The target is a bacterial 8-oxo-dGTP diphosphatase.

Target sequence: MLKPIRVTGALITDGDKILIARRAPGQSLAGHWEFPGGKVEPGETPEESLRRELHEELGIVAEVGEHFATSVHHHPRGTIELQVYFARIKSGQLVLKVHDAVAWVTPGELLEYDLLPADLPIAQRLLAACRG

Starting binder sequence: REITARLYFNPNYPDYYYMEFEVDGKVLGFFQDPDGEIYMVLDENFSEYSAEELEELYEELLEIFEEAKEEYRRRQ

Predicted structure:
Amino acid sequence: MLKPIRVTGALITDGDKILIARRAPGQSLAGHWEFPGGKVEPGETPEESLRRELHEELGIVAEVGEHFATSVHHHPRGTIELQVYFARIKSGQLVLKVHDAVAWVTPGELLEYDLLPADLPIAQRLLAACRG
Amino acid sequence: REITARLYFNPNYPDYYYMEFEVDGKVLGFFQDPDGEIYMVLDENFSEYSAEELEELYEELLEIFEEAKEEYRRRQ
């Protein structure tokens, strides 16, 4: 019925580790960890959105790679599509503009962190993919 | 069509369910949180599916998912 809300997330890799970032105080779900990203704006591809969000939130120039997975959630208020891509830091140093911490973790370590509920489906899929 | 399924258990998240389906060689996941909300996790192989095709697949897989959860609960 309603148009889906398109959101991106990045699996920013360095070797076998993935970057997660903790939401700073003053935001909803503060203290939870997330895959960085945000809403796709009109006229953007998901990849363009992710490059923009990673620069805005973390101060980096990211190279966006392959699509990993899309998580679809039907809420009474509308459908949310979380589109997740692999990414690498091409240049820049991390500057935390909306987060208060980062961690580089293996996929097996992801579920030891208090991830955003919306990111749990992606984390589970990633762990399953590593096992098989 | 050919469907196989695997239920994953994570002891850090005991009130959540995750099941992967392989549908004609393509992988799709169902994730359910404690509030009963279901997330459908799609890899790139589903990018060419229409919304109608995905909805039909969702309904079919939901039945399998619910039966698997019921069986798991009976064994607890």
């Amino acid at each position: 019925m309603l148009k889906p809300i398109r959101v991106t997330g990045a699996l920013i890799t360095d070797g076998d580790k993935i970057l997660i970032a903790r939401r700073a105080p003053g935001q909803s779900l503060a203290g939870h960890w997330e895959f960085p990203g945000g809403k796709v704006e009109p006229g953007e591809t998901p990849e363009e959105s992710l490059r923009r969000e990673l620069h805005e939130e973390l101060g980096i120039v990211a190279e966006v790679g392959e699509h990993f997975a899309t998580s679809v959630h039907h809420h009474p208020r509308g459908t949310i599509e979380l589109q997740v891509y692999f990414a690498r830091i091409k240049s820049g140093q991390l500057v935390l503009k909306v987060h208060d911490a980062v961690a580089w973790v293996t996929p097996g370590e992801l579920l030891e962190y208090d991830l955003l509920p919306a990111d749990l489906p992606i984390a589970q899929r990633l762990l399953a993919a590593c096992r098989g | 069509r050919e469907i196989t399924a695997r239920l994953y258990f994570n002891p850090n998240y005991p009130d959540y369910y995750y099941m992967e389906f392989e549908v004609d060689g393509k992988v799709l996941g169902f994730f359910q949180d404690p509030d009963g909300e279901i997330y459908m996790v799609l890899d790139e192989n589903f990018s060419e599916y229409s919304a109608e095709e995905l909805e039909e697949l969702y309904e079919e897989l939901l039945e399998i998912f619910e039966e698997a959860k019921e069986e798991y609960r009976r064994r607890q």

Every structure and binding outcome here comes from computation rather than experiment.

## Variant 1

How would you describe the impact of Ser47→Leu on binding?

Prediction: Positive, most likely. The binder's loop residue Ser47 has no lasting contact with the target, whereas leucine rests against target His67, which binder Glu44 stops packing against. The larger, nonpolar side chain probably covers the ring better. This variant becomes the template, the design on which further substitutions are made.

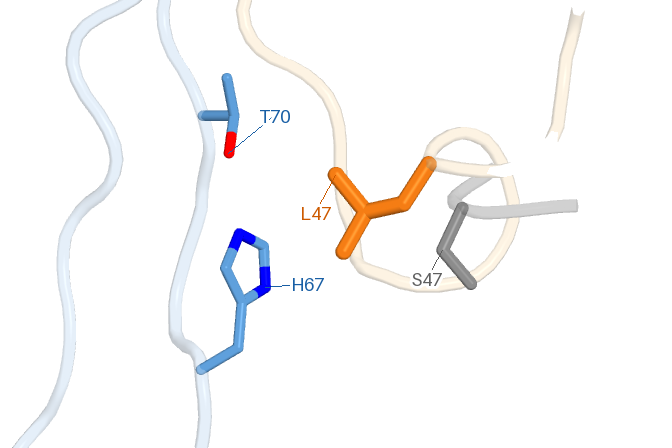
Ser47→Leu near target His67 and Thr70, with the old side chain gray, the new one orange and target residues blue. Each close-up shows one of several predicted models, with close polar atoms joined by dashes; the discussion ignores those that don't recur across predictions.

## Variant 2

Do Tyr18→Val and Glu20→Asp together affect binding?

Prediction: They seem to: binding weakens. In the binder's second strand, Tyr18 lies against target Gln124 and Arg125, and Glu20 forms a salt bridge with Arg125. Valine reaches only Gln124, and the shorter aspartate loses the bridge. New contacts elsewhere apparently fail to compensate, and the template is unchanged.

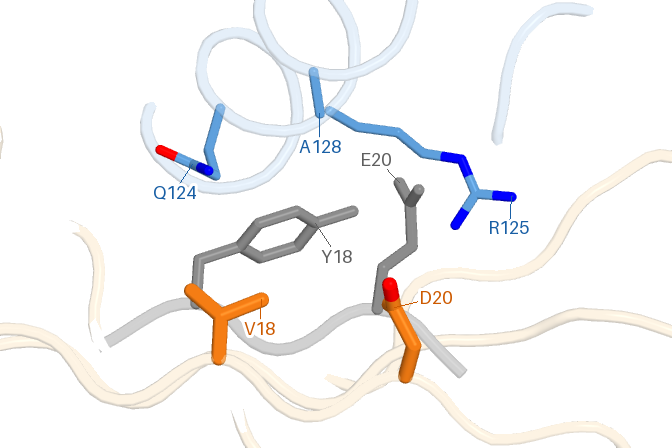
Tyr18→Val and Glu20→Asp beside target Gln124, Arg125 and Ala128.

## Variant 3

Is the Val27→Lys, Glu44→Lys variant predicted to strengthen or weaken binding?

Prediction: Neither; binding stays about the same. Binder position 27, in the third strand, only grazes target Arg125 with either side chain. In a loop, Lys44 gains a salt bridge to target Glu66 and closer contact with His67, without evident net benefit. Neither substitution is kept.

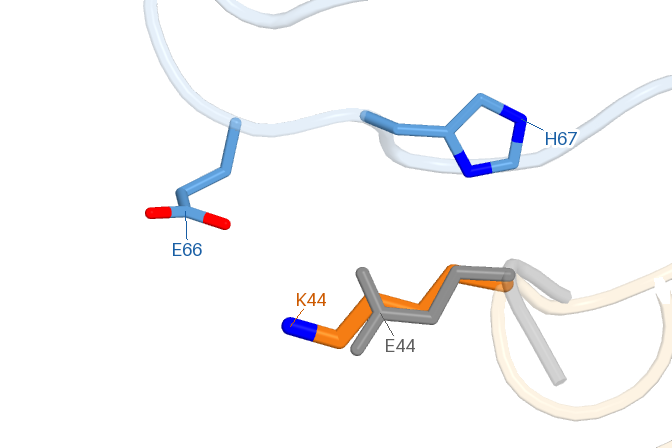
Glu44→Lys with target Glu66 and His67.

## Variant 4

Is binding diminished in the Tyr13→Lys, Val41→Ile variant?

Prediction: Yes, greatly, and no reliable bound structure emerges. In the template, loop residue Tyr13 touches target Leu111 and hydrogen-bonds to the backbone of Leu111 and Tyr113. Val41, in the fourth strand, sits against target Pro121 and Arg125. Losing the ring, crowding the valine's site, or both could be responsible. The template stays.

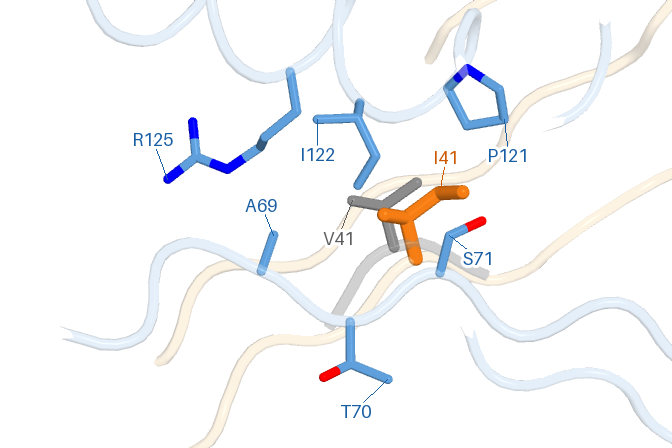
Val41→Ile, overlaid on the template's pose, near target Thr70, Ser71, Pro121 and Arg125.

## Variant 5

What impact does Tyr18→Ile have on binding?

Prediction: Strongly negative, most likely. The model cannot place this binder with confidence, so the substitution is dropped. A branched aliphatic side chain probably cannot replace tyrosine's broad ring across target Gln124 and Arg125. The contacts do not explain why variant 2, with valine here, suffers less.

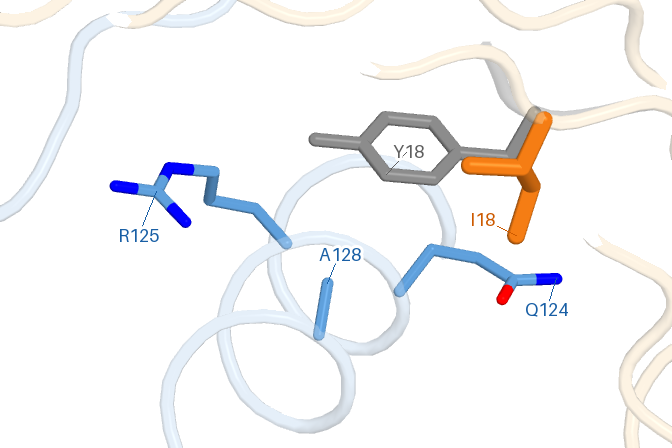
Tyr18→Ile, overlaid on the template's pose, beside target Gln124, Arg125 and Ala128.

## Variant 6

Does combining Glu37→Tyr with Met40→Lys affect binding?

Prediction: It seems to: binding improves. Both lie in the binder's fourth strand. Tyrosine gives up glutamate's hydrogen bond to target His73 but lies against both His73 and His75, plausibly a good match of ring to rings. Position 40 keeps its backbone hydrogen bond to target Val72. Their separate contributions are unknown, and both enter the template.

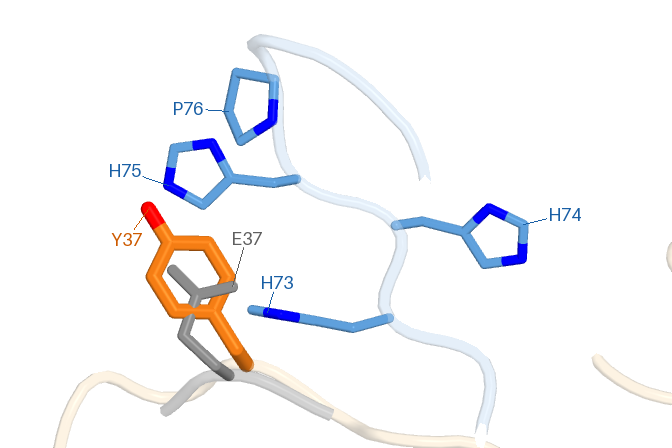
Glu37→Tyr beside target His73, His74, His75 and Pro76.

## Variant 7

Are Tyr39→Thr and Val41→Leu together predicted to strengthen or weaken binding?

Prediction: They weaken it. In the same strand, Tyr39 spans target His73 and Pro121, but threonine reaches only Pro121. Leu41 adds target Ser71 to valine's contacts, while binder Glu20 loses its salt bridge to Arg125. The smaller residue at 39 may leave a gap, or the larger one at 41 may disturb the arginine. Both are discarded.

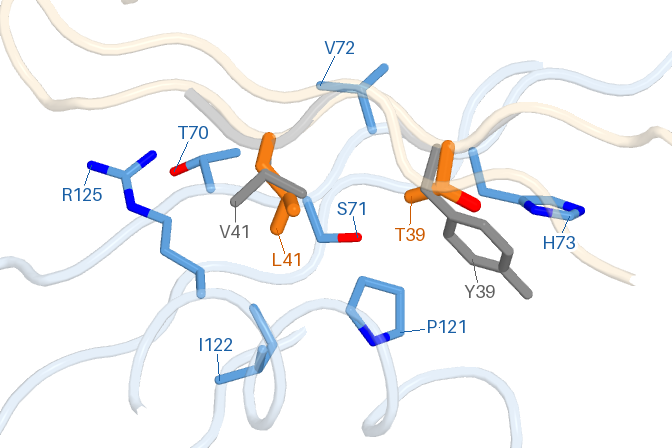
Tyr39→Thr and Val41→Leu near target Ser71, His73, Pro121 and Arg125.

## Variant 8

Is binding diminished in the Pro11→Lys variant?

Prediction: No, it is about the same. Neither side chain at this binder loop position holds a contact with the target. Neighboring Asn12 gains a hydrogen bond to the backbone of target Leu111, to little apparent effect. The template keeps proline.

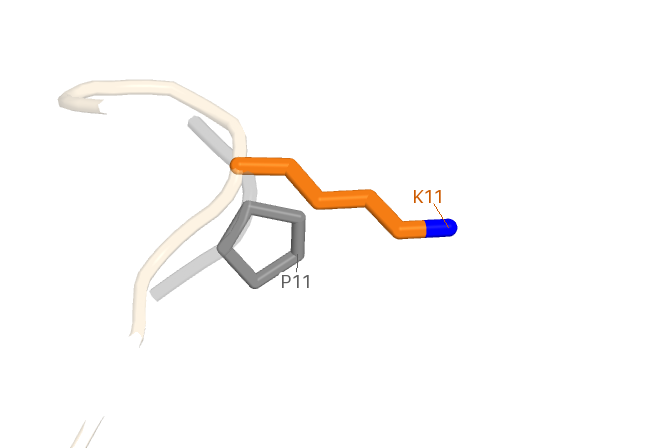
Pro11→Lys, with no target residue close enough to draw.

## Variant 9

How would you describe the joint impact of Tyr18→Leu and Lys40→Phe?

Prediction: Strongly negative, most likely, with no dependable binding pose. The template's Tyr18 covers target Gln124 and Arg125, while Lys40 pairs with target Val72 through its backbone. Variant 5 makes the missing tyrosine the likelier cause, though phenylalanine may contribute. Neither is carried forward.

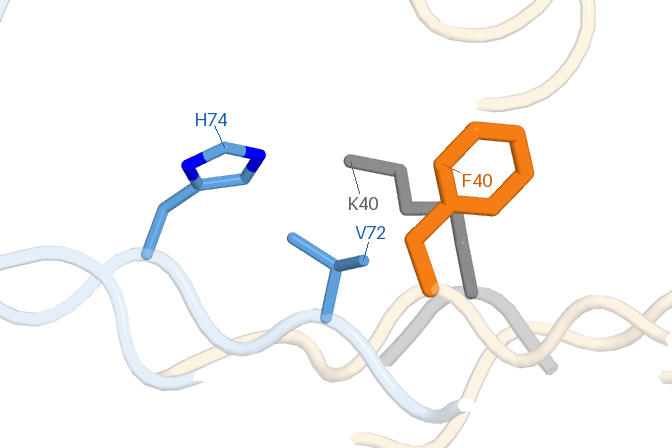
Lys40→Phe beside target Val72 and His74.

## Variant 10

Do Leu42→Phe and Glu44→Lys together affect binding?

Prediction: They seem to: binding weakens. In the loop after the binder's fourth strand, Phe42 keeps leucine's backbone hydrogen bond to target Thr70 and its contact with Val72, and adds packing against Thr70. Lys44 again pairs with target Glu66. These contacts do not explain the decline, although Lys44's presence in the neutral variant 3 casts suspicion on phenylalanine. The template stands.

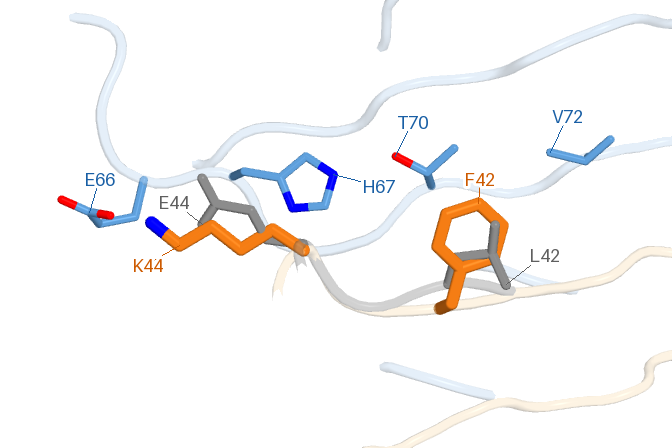
Leu42→Phe and Glu44→Lys with target Glu66, His67, Thr70 and Val72.

## Variant 11

Is Glu20→Val predicted to strengthen or weaken binding?

Prediction: It weakens binding sharply, leaving the binder's placement uncertain. Valine cannot form this strand position's salt bridge to target Arg125. Together with variant 2, this suggests that both glutamate's charge and its reach matter. Glu20 stays.

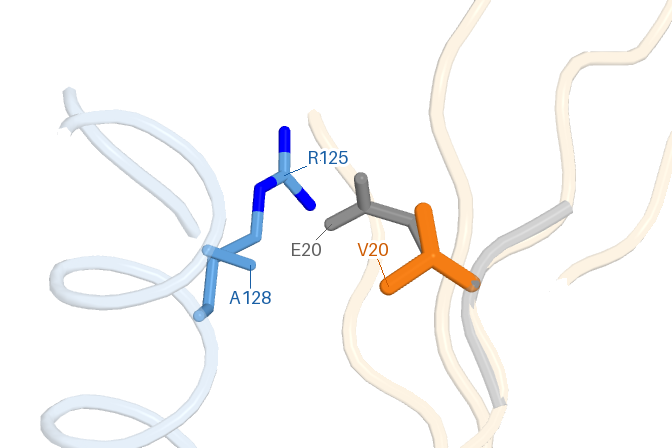
Glu20→Val, overlaid on the template's pose, near target Arg125 and Ala128.

## Variant 12

Is binding diminished in the Asn10→Val, Asp43→Trp variant?

Prediction: No; it is enhanced. Both are binder loop positions. Asn10 rests against target Leu111, whereas valine only brushes Leu111 and Gln124. Trp43 loses aspartate's salt bridge to target Arg125 and finds no stable partner, and binder Val27, Val41 and Leu47 each lose a contact.

However, binder Pro11 now meets target Leu111 and Leu127, and Asn12 hydrogen-bonds to Leu111's backbone. The gain may therefore be indirect, from this loop settling against a nonpolar patch. Neither substitution can be credited alone, and both join the template.

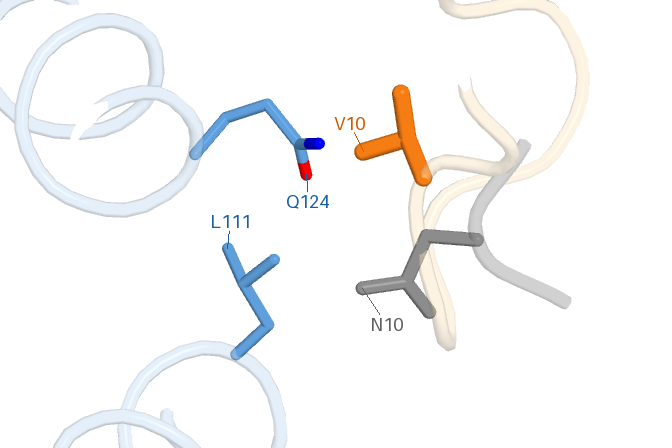
Asn10→Val near target Leu111 and Gln124.

## Variant 13

What impact do Tyr72→Trp and Arg73→Leu have on binding?

Prediction: Negligible, most likely. These positions in the binder's helix make no persistent target contact before or after, which probably explains the result, although binder Tyr18 loses its contact with target Arg125. The template is unchanged.

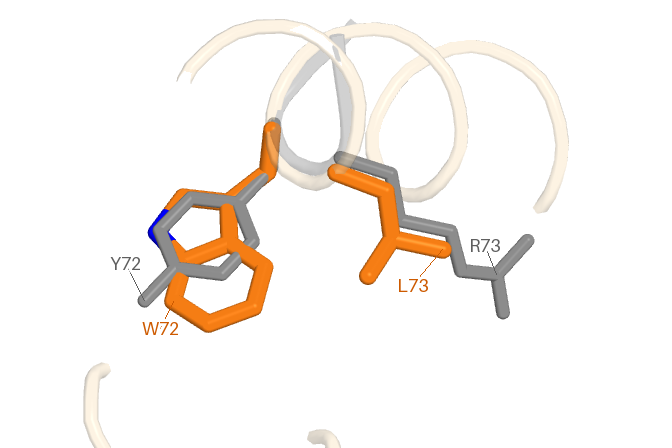
Tyr72→Trp and Arg73→Leu, with no target residue close enough to draw.

## Variant 14

Does combining Ile38→Val with Val41→Ala affect binding?

Prediction: It seems to: binding weakens greatly, and no trustworthy pose is found. Both substitutions shrink side chains in the binder's fourth strand. Ile38 only skims target Val72, His73 and His74, while Val41 sits against Arg125. Lost bulk may loosen the strand or the interface, and neither substitution is kept.

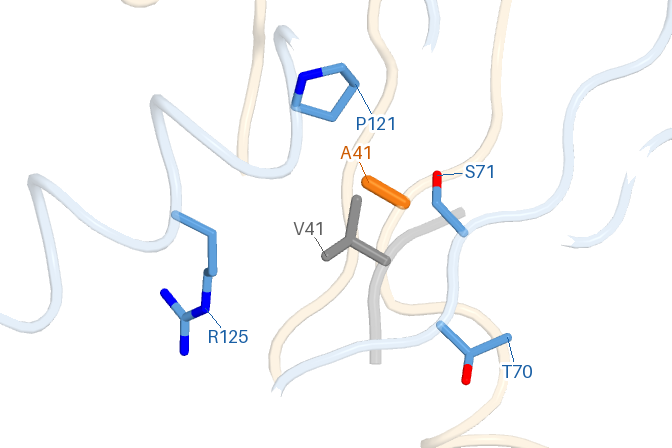
Val41→Ala near target Thr70, Ser71, Pro121 and Arg125.

## Variant 15

Is Ile38→Glu predicted to strengthen or weaken binding?

Prediction: It weakens binding severely, with no credible complex. Ile38's faint target contacts do not account for this. It may instead support the binder's own fold and hold the fourth strand in place, a role that a charged side chain would fill poorly and the smaller valine perhaps incompletely. Isoleucine stays.

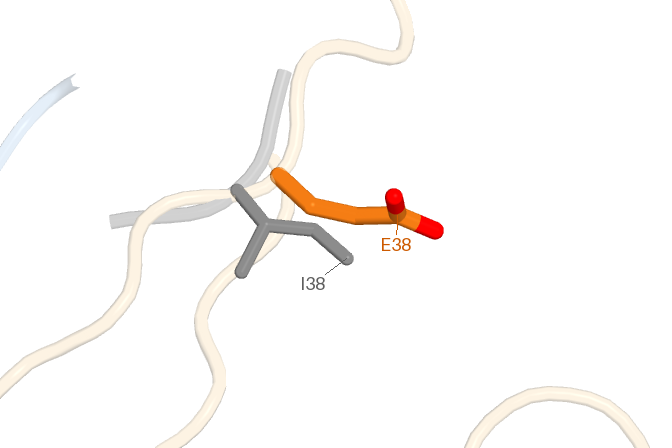
Ile38→Glu, overlaid on the template's pose, with no target residue close enough to draw.

## Variant 16

Is binding diminished in the Tyr16→His variant?

Prediction: No, it is essentially unchanged. The binder's loop residue Tyr16 leans on target Leu120, which the smaller histidine hardly reaches. That contact may be dispensable because binder Tyr13 and Phe31 also cover Leu120. The template keeps tyrosine.

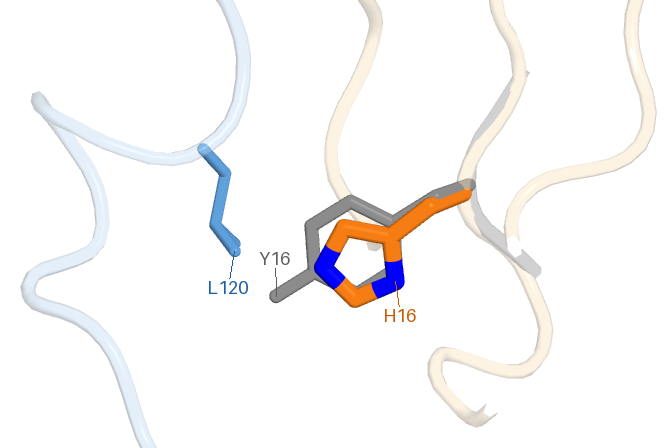
Tyr16→His beside target Leu120.

## What the target wants

The best design overall is variant 12, carrying Asn10→Val, Glu37→Tyr, Met40→Lys, Asp43→Trp and Ser47→Leu. It has a confidently modelled interface and is predicted to bind far better than the starting binder.

Final sequence: REITARLYFVPNYPDYYYMEFEVDGKVLGFFQDPDGYIYKVLWENFLEYSAEELEELYEELLEIFEEAKEEYRRRQ

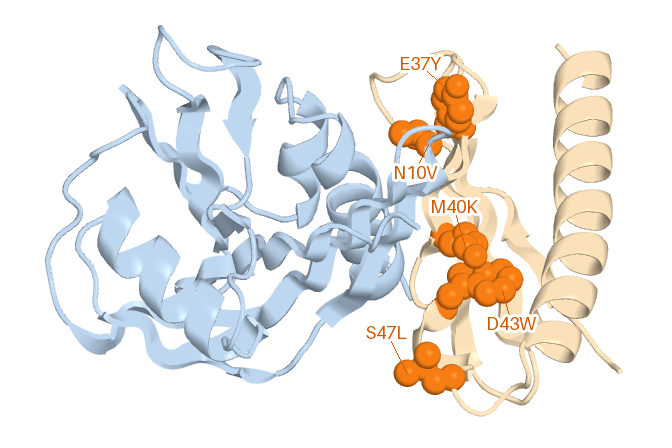
The final complex, with the target pale blue, the binder pale orange and side chains that differ from the start shown as orange spheres.

The predictions favor a binder that grips two target surfaces. Along the target's strand, binder Lys40 and Leu42 make backbone hydrogen bonds to Val72 and Thr70. Aromatic side chains appear to suit the nearby histidines, with binder Tyr37 against His73 and His75, and Tyr39 reaching from His73 to Pro121. Leucine at binder position 47 is favored too, although its contact with target His67 does not persist in the final design.

On the target's helical surface, the predictions most clearly favor binder Tyr18 across Gln124 and Arg125, and the long, acidic Glu20 paired with Arg125. Binder Pro11, Tyr13 and Phe31 supply nonpolar contact around target Leu111, Leu120 and Leu127, with Asn12 and Tyr13 hydrogen-bonding to the target's backbone. Valine appears to be the preferred size at binder position 41, though it is only ever replaced alongside another residue.

The predictions argue against aliphatic residues at binder position 18, shorter or nonpolar ones at 20, and a negative charge in place of Ile38. Less certainly, they disfavor removing the rings at 13 and 39 or enlarging Leu42.